A protein surface built from strands and loops, with charged and oily side chains close together, poses an awkward problem: a binder has to cover the oily groups without leaving the charges poorly partnered. The target here was a tRNA-binding domain-containing protein from green plants, and the binder was a nanobody. All structures and changes in binding came from computation, not experiment.

Target: MELKVGKVLSVENHPESEKLYVEMVECGEDEPRLICSGLAPYMSKDDVLGKLVIVVANLKPRNMAGMKSNGMLLAASDAAHENVELLCAPEGAVPGERITWDGAENIEPHGVNKVAKKKIWEGVQKDLKTDATKGANWNGLPMLTSAGQCTCASLTDANVG

Starting nanobody: EVQLVESGGGLVQPGGSLRLSCVGSGRTGKIFESGWYRQAPGQEPEFLARISYSGDTEYADSVKGRFTISRDLAKSTVYLQMDYLKPEDTAVYYCNALFYKTGKYAWGQGTQVTVSS

A model of the two together, with the target as the first chain:
Amino acid sequence: MELKVGKVLSVENHPESEKLYVEMVECGEDEPRLICSGLAPYMSKDDVLGKLVIVVANLKPRNMAGMKSNGMLLAASDAAHENVELLCAPEGAVPGERITWDGAENIEPHGVNKVAKKKIWEGVQKDLKTDATKGANWNGLPMLTSAGQCTCASLTDANVG
Amino acid sequence: EVQLVESGGGLVQPGGSLRLSCVGSGRTGKIFESGWYRQAPGQEPEFLARISYSGDTEYADSVKGRFTISRDLAKSTVYLQMDYLKPEDTAVYYCNALFYKTGKYAWGQGTQVTVSS
Repeated sequence: MELKVGKVLSVENHPESEKLYVEMVECGEDEPRLICSGLAPYMSKDDVLGKLVIVVANLKPRNMAGMKSNGMLLAASDAAHENVELLCAPEGAVPGERITWDGAENIEPHGVNKVAKKKIWEGVQKDLKTDATKGANWNGLPMLTSAGQCTCASLTDANVG
Repeated sequence: EVQLVESGGGLVQPGGSLRLSCVGSGRTGKIFESGWYRQAPGQEPEFLARISYSGDTEYADSVKGRFTISRDLAKSTVYLQMDYLKPEDTAVYYCNALFYKTGKYAWGQGTQVTVSS
């Protein structure tokens, strides 16, 4: 799975579905990506437009109500799926940069790397989730950009998908 | 594969008009967005006009009031009406379109427009 920071350049209603938005997302590639998202029931267009989002960039394109979607925007949702919030990169993140799962690579001494690897091997693996600070994590490792950890607006301990 | 073909280019005198067409060949499918661009030799490509599926239009300042983008959804055709042409409008003109079927832009190969006495 390859995760990139994207910038939402435009948001329109999907012509064939009231639940979908169509976003054009700048991901540092030759052209923006067309992505369909199920955010319409939960977020206004203004809440999505211009945001620094997290794009799942290596998915097989999906047909969504007759339109080919070339990626997925990550969002946090509560267990009842009553609230859904975009996962966003902090101000200063660069569209197209890859998400790193271990900020220790940027700061951590070599000895600490051995301890982190051992914890991963000793069996704490987690799906994508938000923590108590609304920060996004993969298998317990913070999801980082050059500007800091990805977050959602309010959902803690939520599934990210 | 979806392909676009531009037509309507040619030689025209200053102050004249041309209408460019851009039609999808084969099984093009529904168009979500279409646009027109141009590139003169040694220059960067220039955005001219865009039309969304809802009919909203956008124009570059350099052509606003002189160029009009339109489309015929039934024919999968996009048009650029160019009025009051100037020698500075001389370039290769390209259309693009964003198709539902692929979720990607397709580009035409271009048509030459030359504005000269």

Residues are numbered sequentially along each chain, not by an antibody scheme. Each round mutated the best design so far, called the template. The first template had no reliable modelled pose, so its residues had no assignable contacts.

Round one changed lysine 30 in CDR1 and serine 52 in CDR2 to alanine. The result was a looser predicted binder, still without a settled pose. A charge and a hydroxyl had gone together, so neither could be singled out.

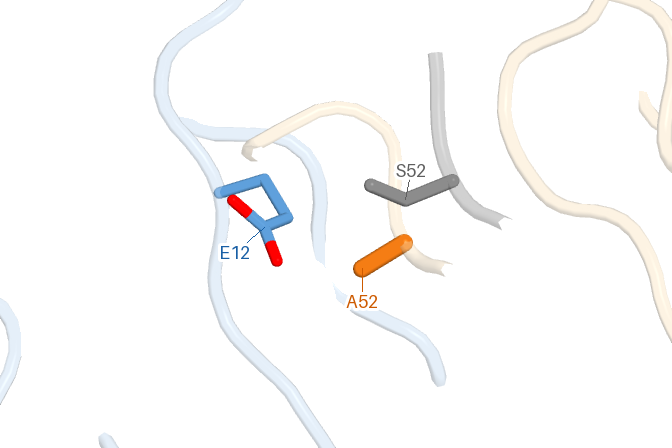
Serine 52 to alanine near the target's Glu12, with the old side chain gray, the new one orange and target residues blue. The close-ups each come from a single predicted structure, whose polar contacts are dashed; the text goes by what most predictions agree on, which may be fewer bonds.

Round two changed lysine 101 in CDR3 to aspartate, and the nanobody was predicted to bind much like the template. Asp101 grazed the target's Lys68, but the charge reversal was not kept.

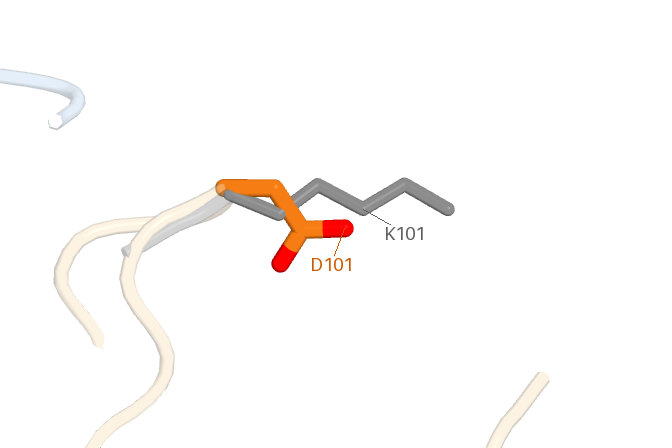
Lysine 101 to aspartate, with no target residue close enough to draw.

Round three took leucine 98 to tyrosine and threonine 102 to asparagine, both in CDR3. The outcome was a predicted loss of binding, with no dependable pose to explain it.

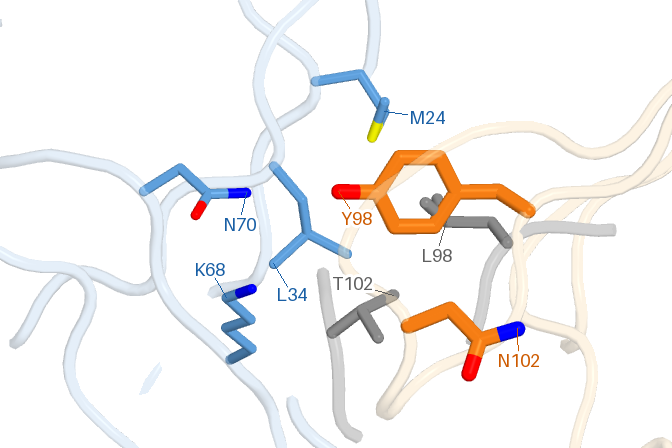
Leucine 98 to tyrosine and threonine 102 to asparagine, with the target's Met24, Leu34, Lys68 and Asn70.

Round four changed phenylalanine 32 in CDR1 to alanine and tyrosine 100 in CDR3 to histidine. This seemed to diminish modelled affinity. The pose stayed uncertain, though losing aromatic surface was a plausible cost.

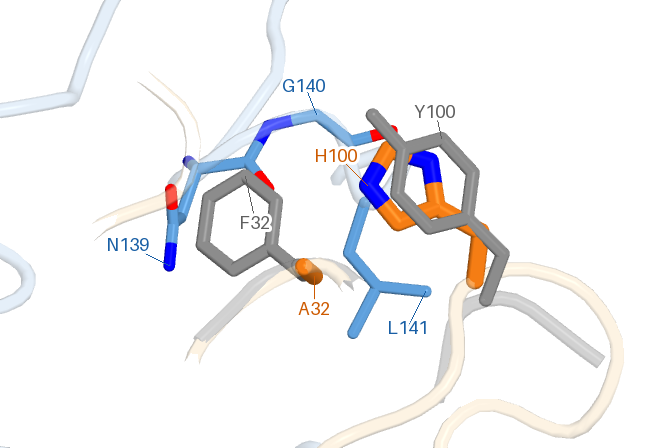
Tyrosine 100 to histidine and phenylalanine 32 to alanine, with the old binder laid onto the new pose beside the target's Asn139, Gly140 and Leu141.

Round five changed phenylalanine 32 to lysine and lysine 101 to arginine, which weakened predicted binding. No firm pose emerged. Both pairs lacking Phe32 had fared worse, hinting that its ring was useful.

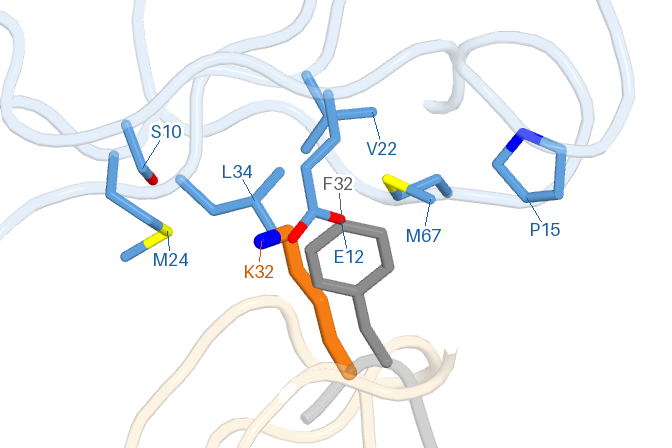
Phenylalanine 32 to lysine among target residues including Pro15, Val22, Leu34 and Met67.

Round six paired tyrosine 53 to asparagine in CDR2 with lysine 104 to serine in CDR3. The smaller side chains seemed to hurt computed binding, and the unresolved pose offered no reason.

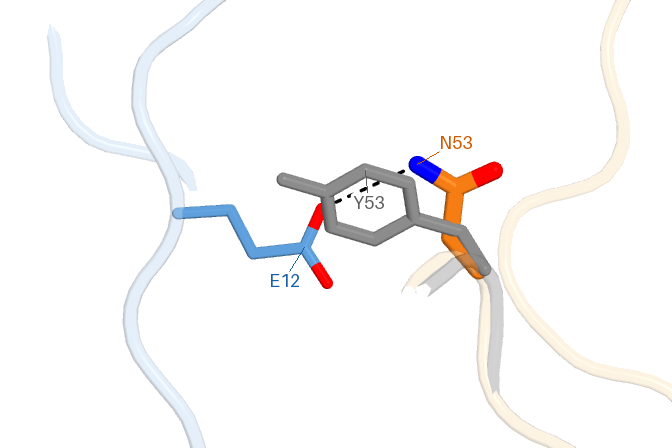
Tyrosine 53 to asparagine near the target's Glu12, with the old binder laid onto the new pose.

Round seven tested threonine 102 to valine alone, and the resulting nanobody was expected to bind less tightly. Valine keeps threonine's shape but lacks its hydroxyl, which may have mattered, although no trustworthy pose showed how.

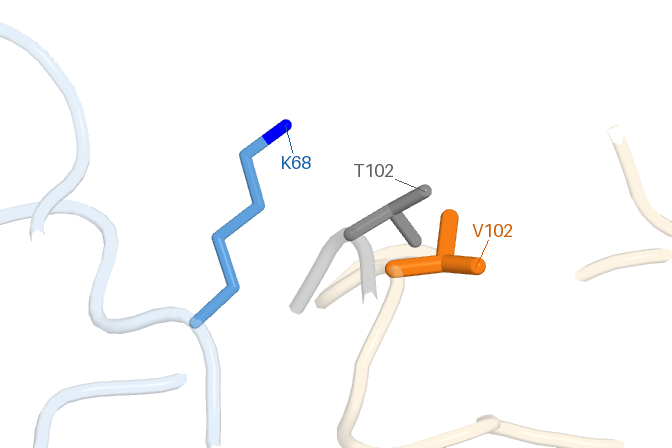
Threonine 102 to valine beside the target's Lys68.

Round eight swapped tyrosine 100 for serine, and the design ended up a weaker predicted binder. It remained unplaced, but the position perhaps needed more reach than serine offers.

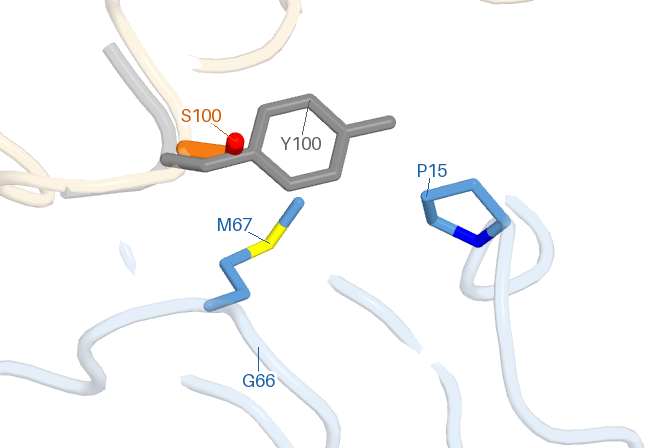
Tyrosine 100 to serine, with the target's Pro15, Gly66 and Met67.

Round nine changed threonine 102 to glutamate. The prediction was a loss of binding, again without a clear pose. Neither a nonpolar nor an acidic replacement had matched threonine, and the starting sequence remained the template.

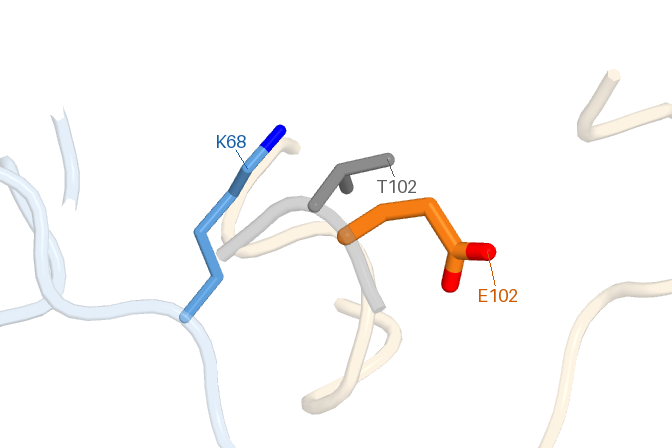
Threonine 102 to glutamate beside the target's Lys68.

Round ten changed tyrosine 53 to tryptophan and tyrosine 100 to arginine. Predicted affinity rose greatly, and this became the template. Trp53 lay against the target's Asn13 and Pro15 and hydrogen-bonded to the Asn13 backbone. Arg100 rested on the target's Pro15 and Met67, formed a salt bridge with Glu16, and made a backbone-to-backbone hydrogen bond with Lys68. A broad ring and a long chain with a charged tip probably suited this partly oily, partly acidic patch, but their contributions could not be separated.

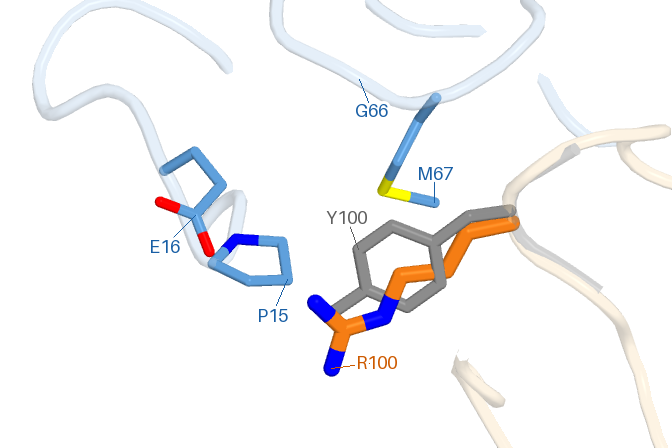
Tyrosine 100 to arginine, with the target's Pro15, Glu16, Gly66 and Met67.

Round eleven changed glutamate 33 in CDR1, whose negative charge sat close to the target's Glu12, to glutamine. This strengthened predicted binding and was carried forward. Gln33 only brushed the target's Glu12 and Met24, so the gain probably came from removing repulsion with a neutral side chain of similar size.

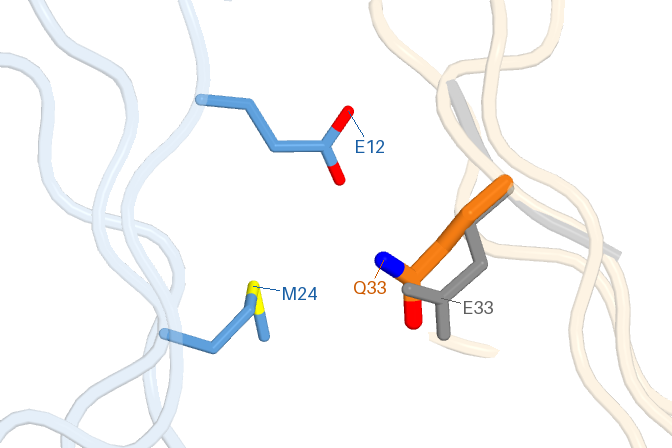
Glutamate 33 to glutamine, with the target's Glu12 and Met24.

Round twelve changed leucine 98, which lay against the target's Met24 and Leu34, to isoleucine, and lysine 101, which skimmed its Lys68, to aspartate. The pair seemed to help modelled binding, and both entered the template. Ile98 retained only Met24, while the binder's Phe32 gained the target's Leu34 and its Tyr105 gained Pro32. Asp101 still hardly met Lys68. Its earlier neutral showing suggested that repacking around isoleucine mattered, although that test had used a different template.

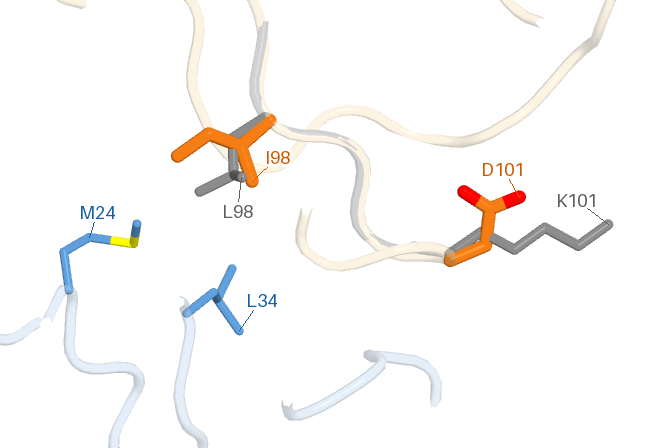
Leucine 98 to isoleucine and lysine 101 to aspartate, with the target's Met24 and Leu34.

Round thirteen changed glycine 29, a CDR1 residue with no lasting target contact, to aspartate. The result was a looser predicted binder. Asp29 made no steady contact either, but the binder's Phe32 traded the target's Glu12 and Pro15 for Met24, and Trp53 lost its hydrogen bond to Asn13. The binder's Ser54 gained a hydrogen bond to Glu12, while its Asp56 came near that same acid. Glycine's flexibility may have let the loop seat properly.

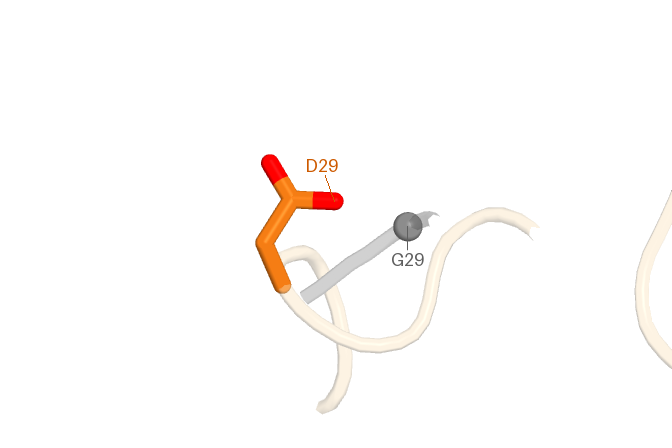
Glycine 29 to aspartate, with the old binder laid onto the new pose and no target residue close enough to draw.

Round fourteen changed serine 54, in faint contact with the target's Glu12, to tyrosine, and glycine 103, whose backbone hydrogen-bonded to the target's Asn70, to leucine. The nanobody ended up a far weaker predicted binder and no longer had a reliable pose. Either bulky side chain could have crowded the interface, and leucine might also have disfavored a backbone shape open to glycine.

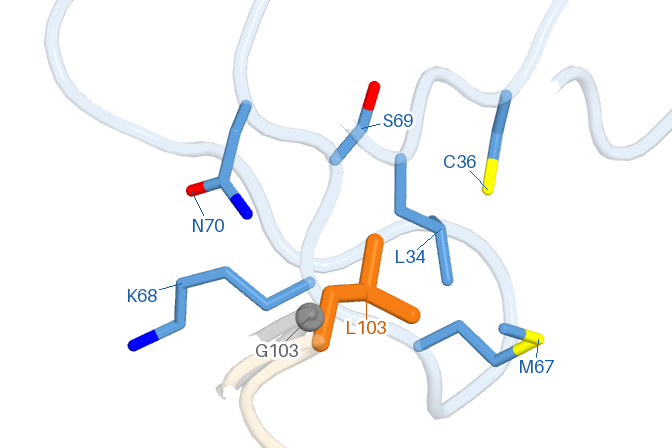
Glycine 103 to leucine, with the variant laid onto the earlier pose among target residues including Met67, Lys68, Ser69 and Asn70.

Round fifteen changed lysine 30, which had no consistent contact, to asparagine, and isoleucine 98, which rested on the target's Met24, to valine. The outcome was a large predicted loss of binding. Asn30 found no partner, and Val98 touched both Met24 and Leu34. The binder's Trp53 lost its hold on the target's Asn13, Phe32 left Pro15, and Asp56 approached Glu12. New hydrogen bonds from the binder's Ser54 and Tyr105 apparently could not compensate.

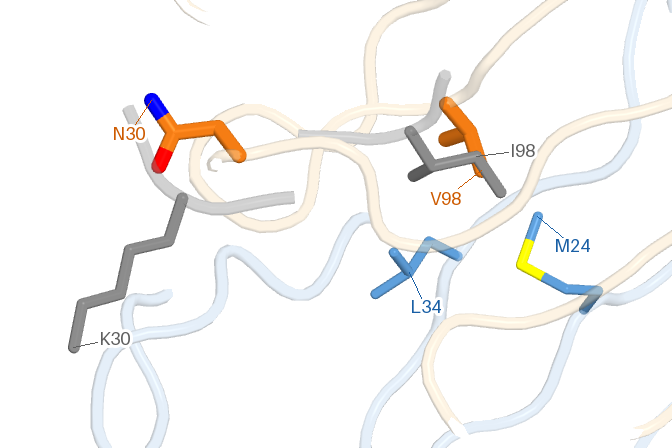
Isoleucine 98 to valine and lysine 30 to asparagine, with the target's Met24 and Leu34.

Round sixteen again took isoleucine 98, on the target's Met24, to valine, now with phenylalanine 99, which had no stable contact, to leucine. This appeared to diminish computed affinity. Val98 kept Met24 and Leu99 grazed the target's Leu34, but the binder's Phe32 lost Leu34, and Arg100 lost Pro15 and its salt bridge to Glu16. Those losses probably outweighed new contacts with the target's Ser10 and Glu12.

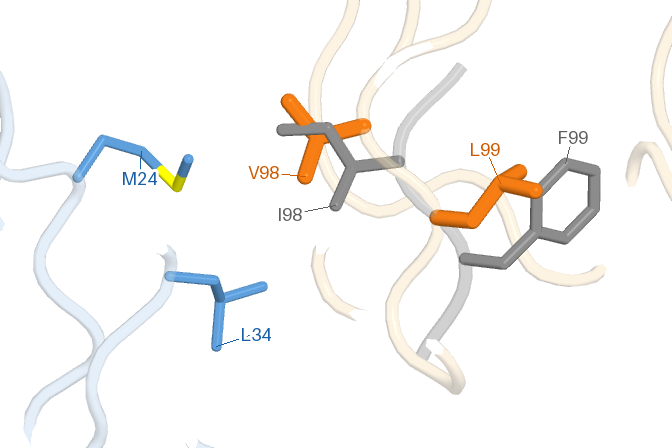
Isoleucine 98 to valine and phenylalanine 99 to leucine, with the target's Met24 and Leu34.

Round seventeen changed glutamate 58, a CDR2 residue without a steady partner, to aspartate, and isoleucine 98, against the target's Met24, to valine. Predicted binding weakened. Asp58 just reached the target's Leu9 and Val98 stayed on Met24. The binder's Phe32 moved from the target's Pro15 to Met24, and Trp53 let go of Asn13, though Tyr105 gained a hydrogen bond to the Pro32 backbone. All three valine designs had shed contacts with Pro15, suggesting that the shorter side chain shifted the fit, but valine was never tested alone.

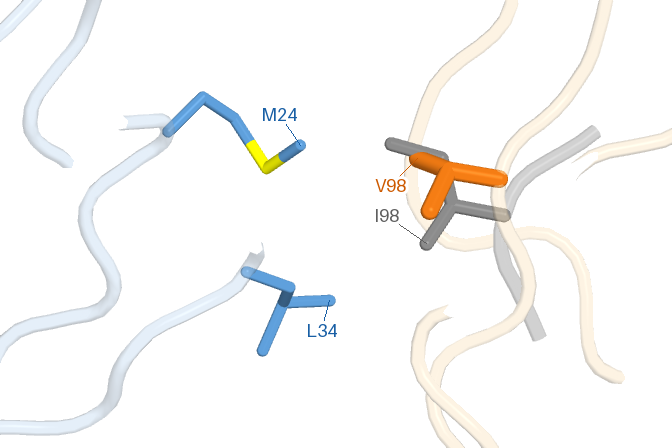
Isoleucine 98 to valine, with the target's Met24 and Leu34.

The best design was therefore the template from round twelve, carrying Gln33, Trp53, Ile98, Arg100 and Asp101. It was predicted to bind far better than the start, with moderate confidence in its interface.

Final nanobody: EVQLVESGGGLVQPGGSLRLSCVGSGRTGKIFQSGWYRQAPGQEPEFLARISWSGDTEYADSVKGRFTISRDLAKSTVYLQMDYLKPEDTAVYYCNAIFRDTGKYAWGQGTQVTVSS

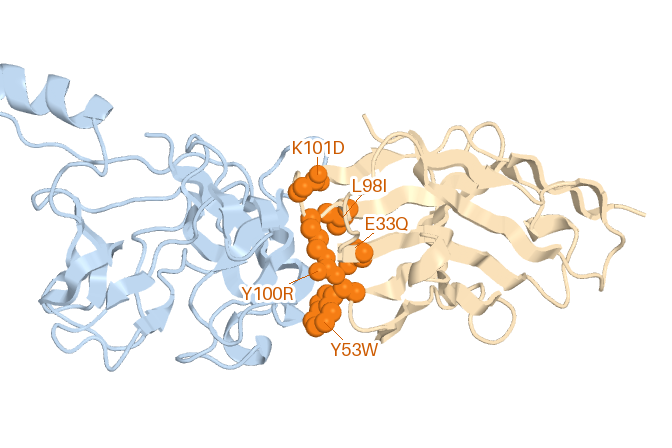
The final complex, with the target pale blue, the binder pale orange and side chains that differ from the start as orange spheres.

For this target, the predictions favored large side chains gathered around its Pro15. These were an aromatic Phe32 that also covered Glu12, Val22, Leu34 and Met67, a Trp53 that stacked on and hydrogen-bonded to Asn13, and a long, positive Arg100 reaching Glu16. Against the target's Met24, they favored a hydrophobic residue at binder position 98, with isoleucine in the best design. Polar contacts completed the modelled interface: the binder's Ser52 bonded to the target's Glu12, the backbone of Thr102 and Gly103 to Asn70, and framework Trp107 to Glu31, while Tyr105 lay across Met24, Glu31 and Pro32.

The predictions argued against negative charge near the target's Glu12, where neutral Gln33 served better, and against replacing the binder's Gly29 or Thr102. Less certainly, because these mutations came in pairs, they disfavored shortening Ile98, removing the Phe32 ring, or adding bulk at positions 54 and 103.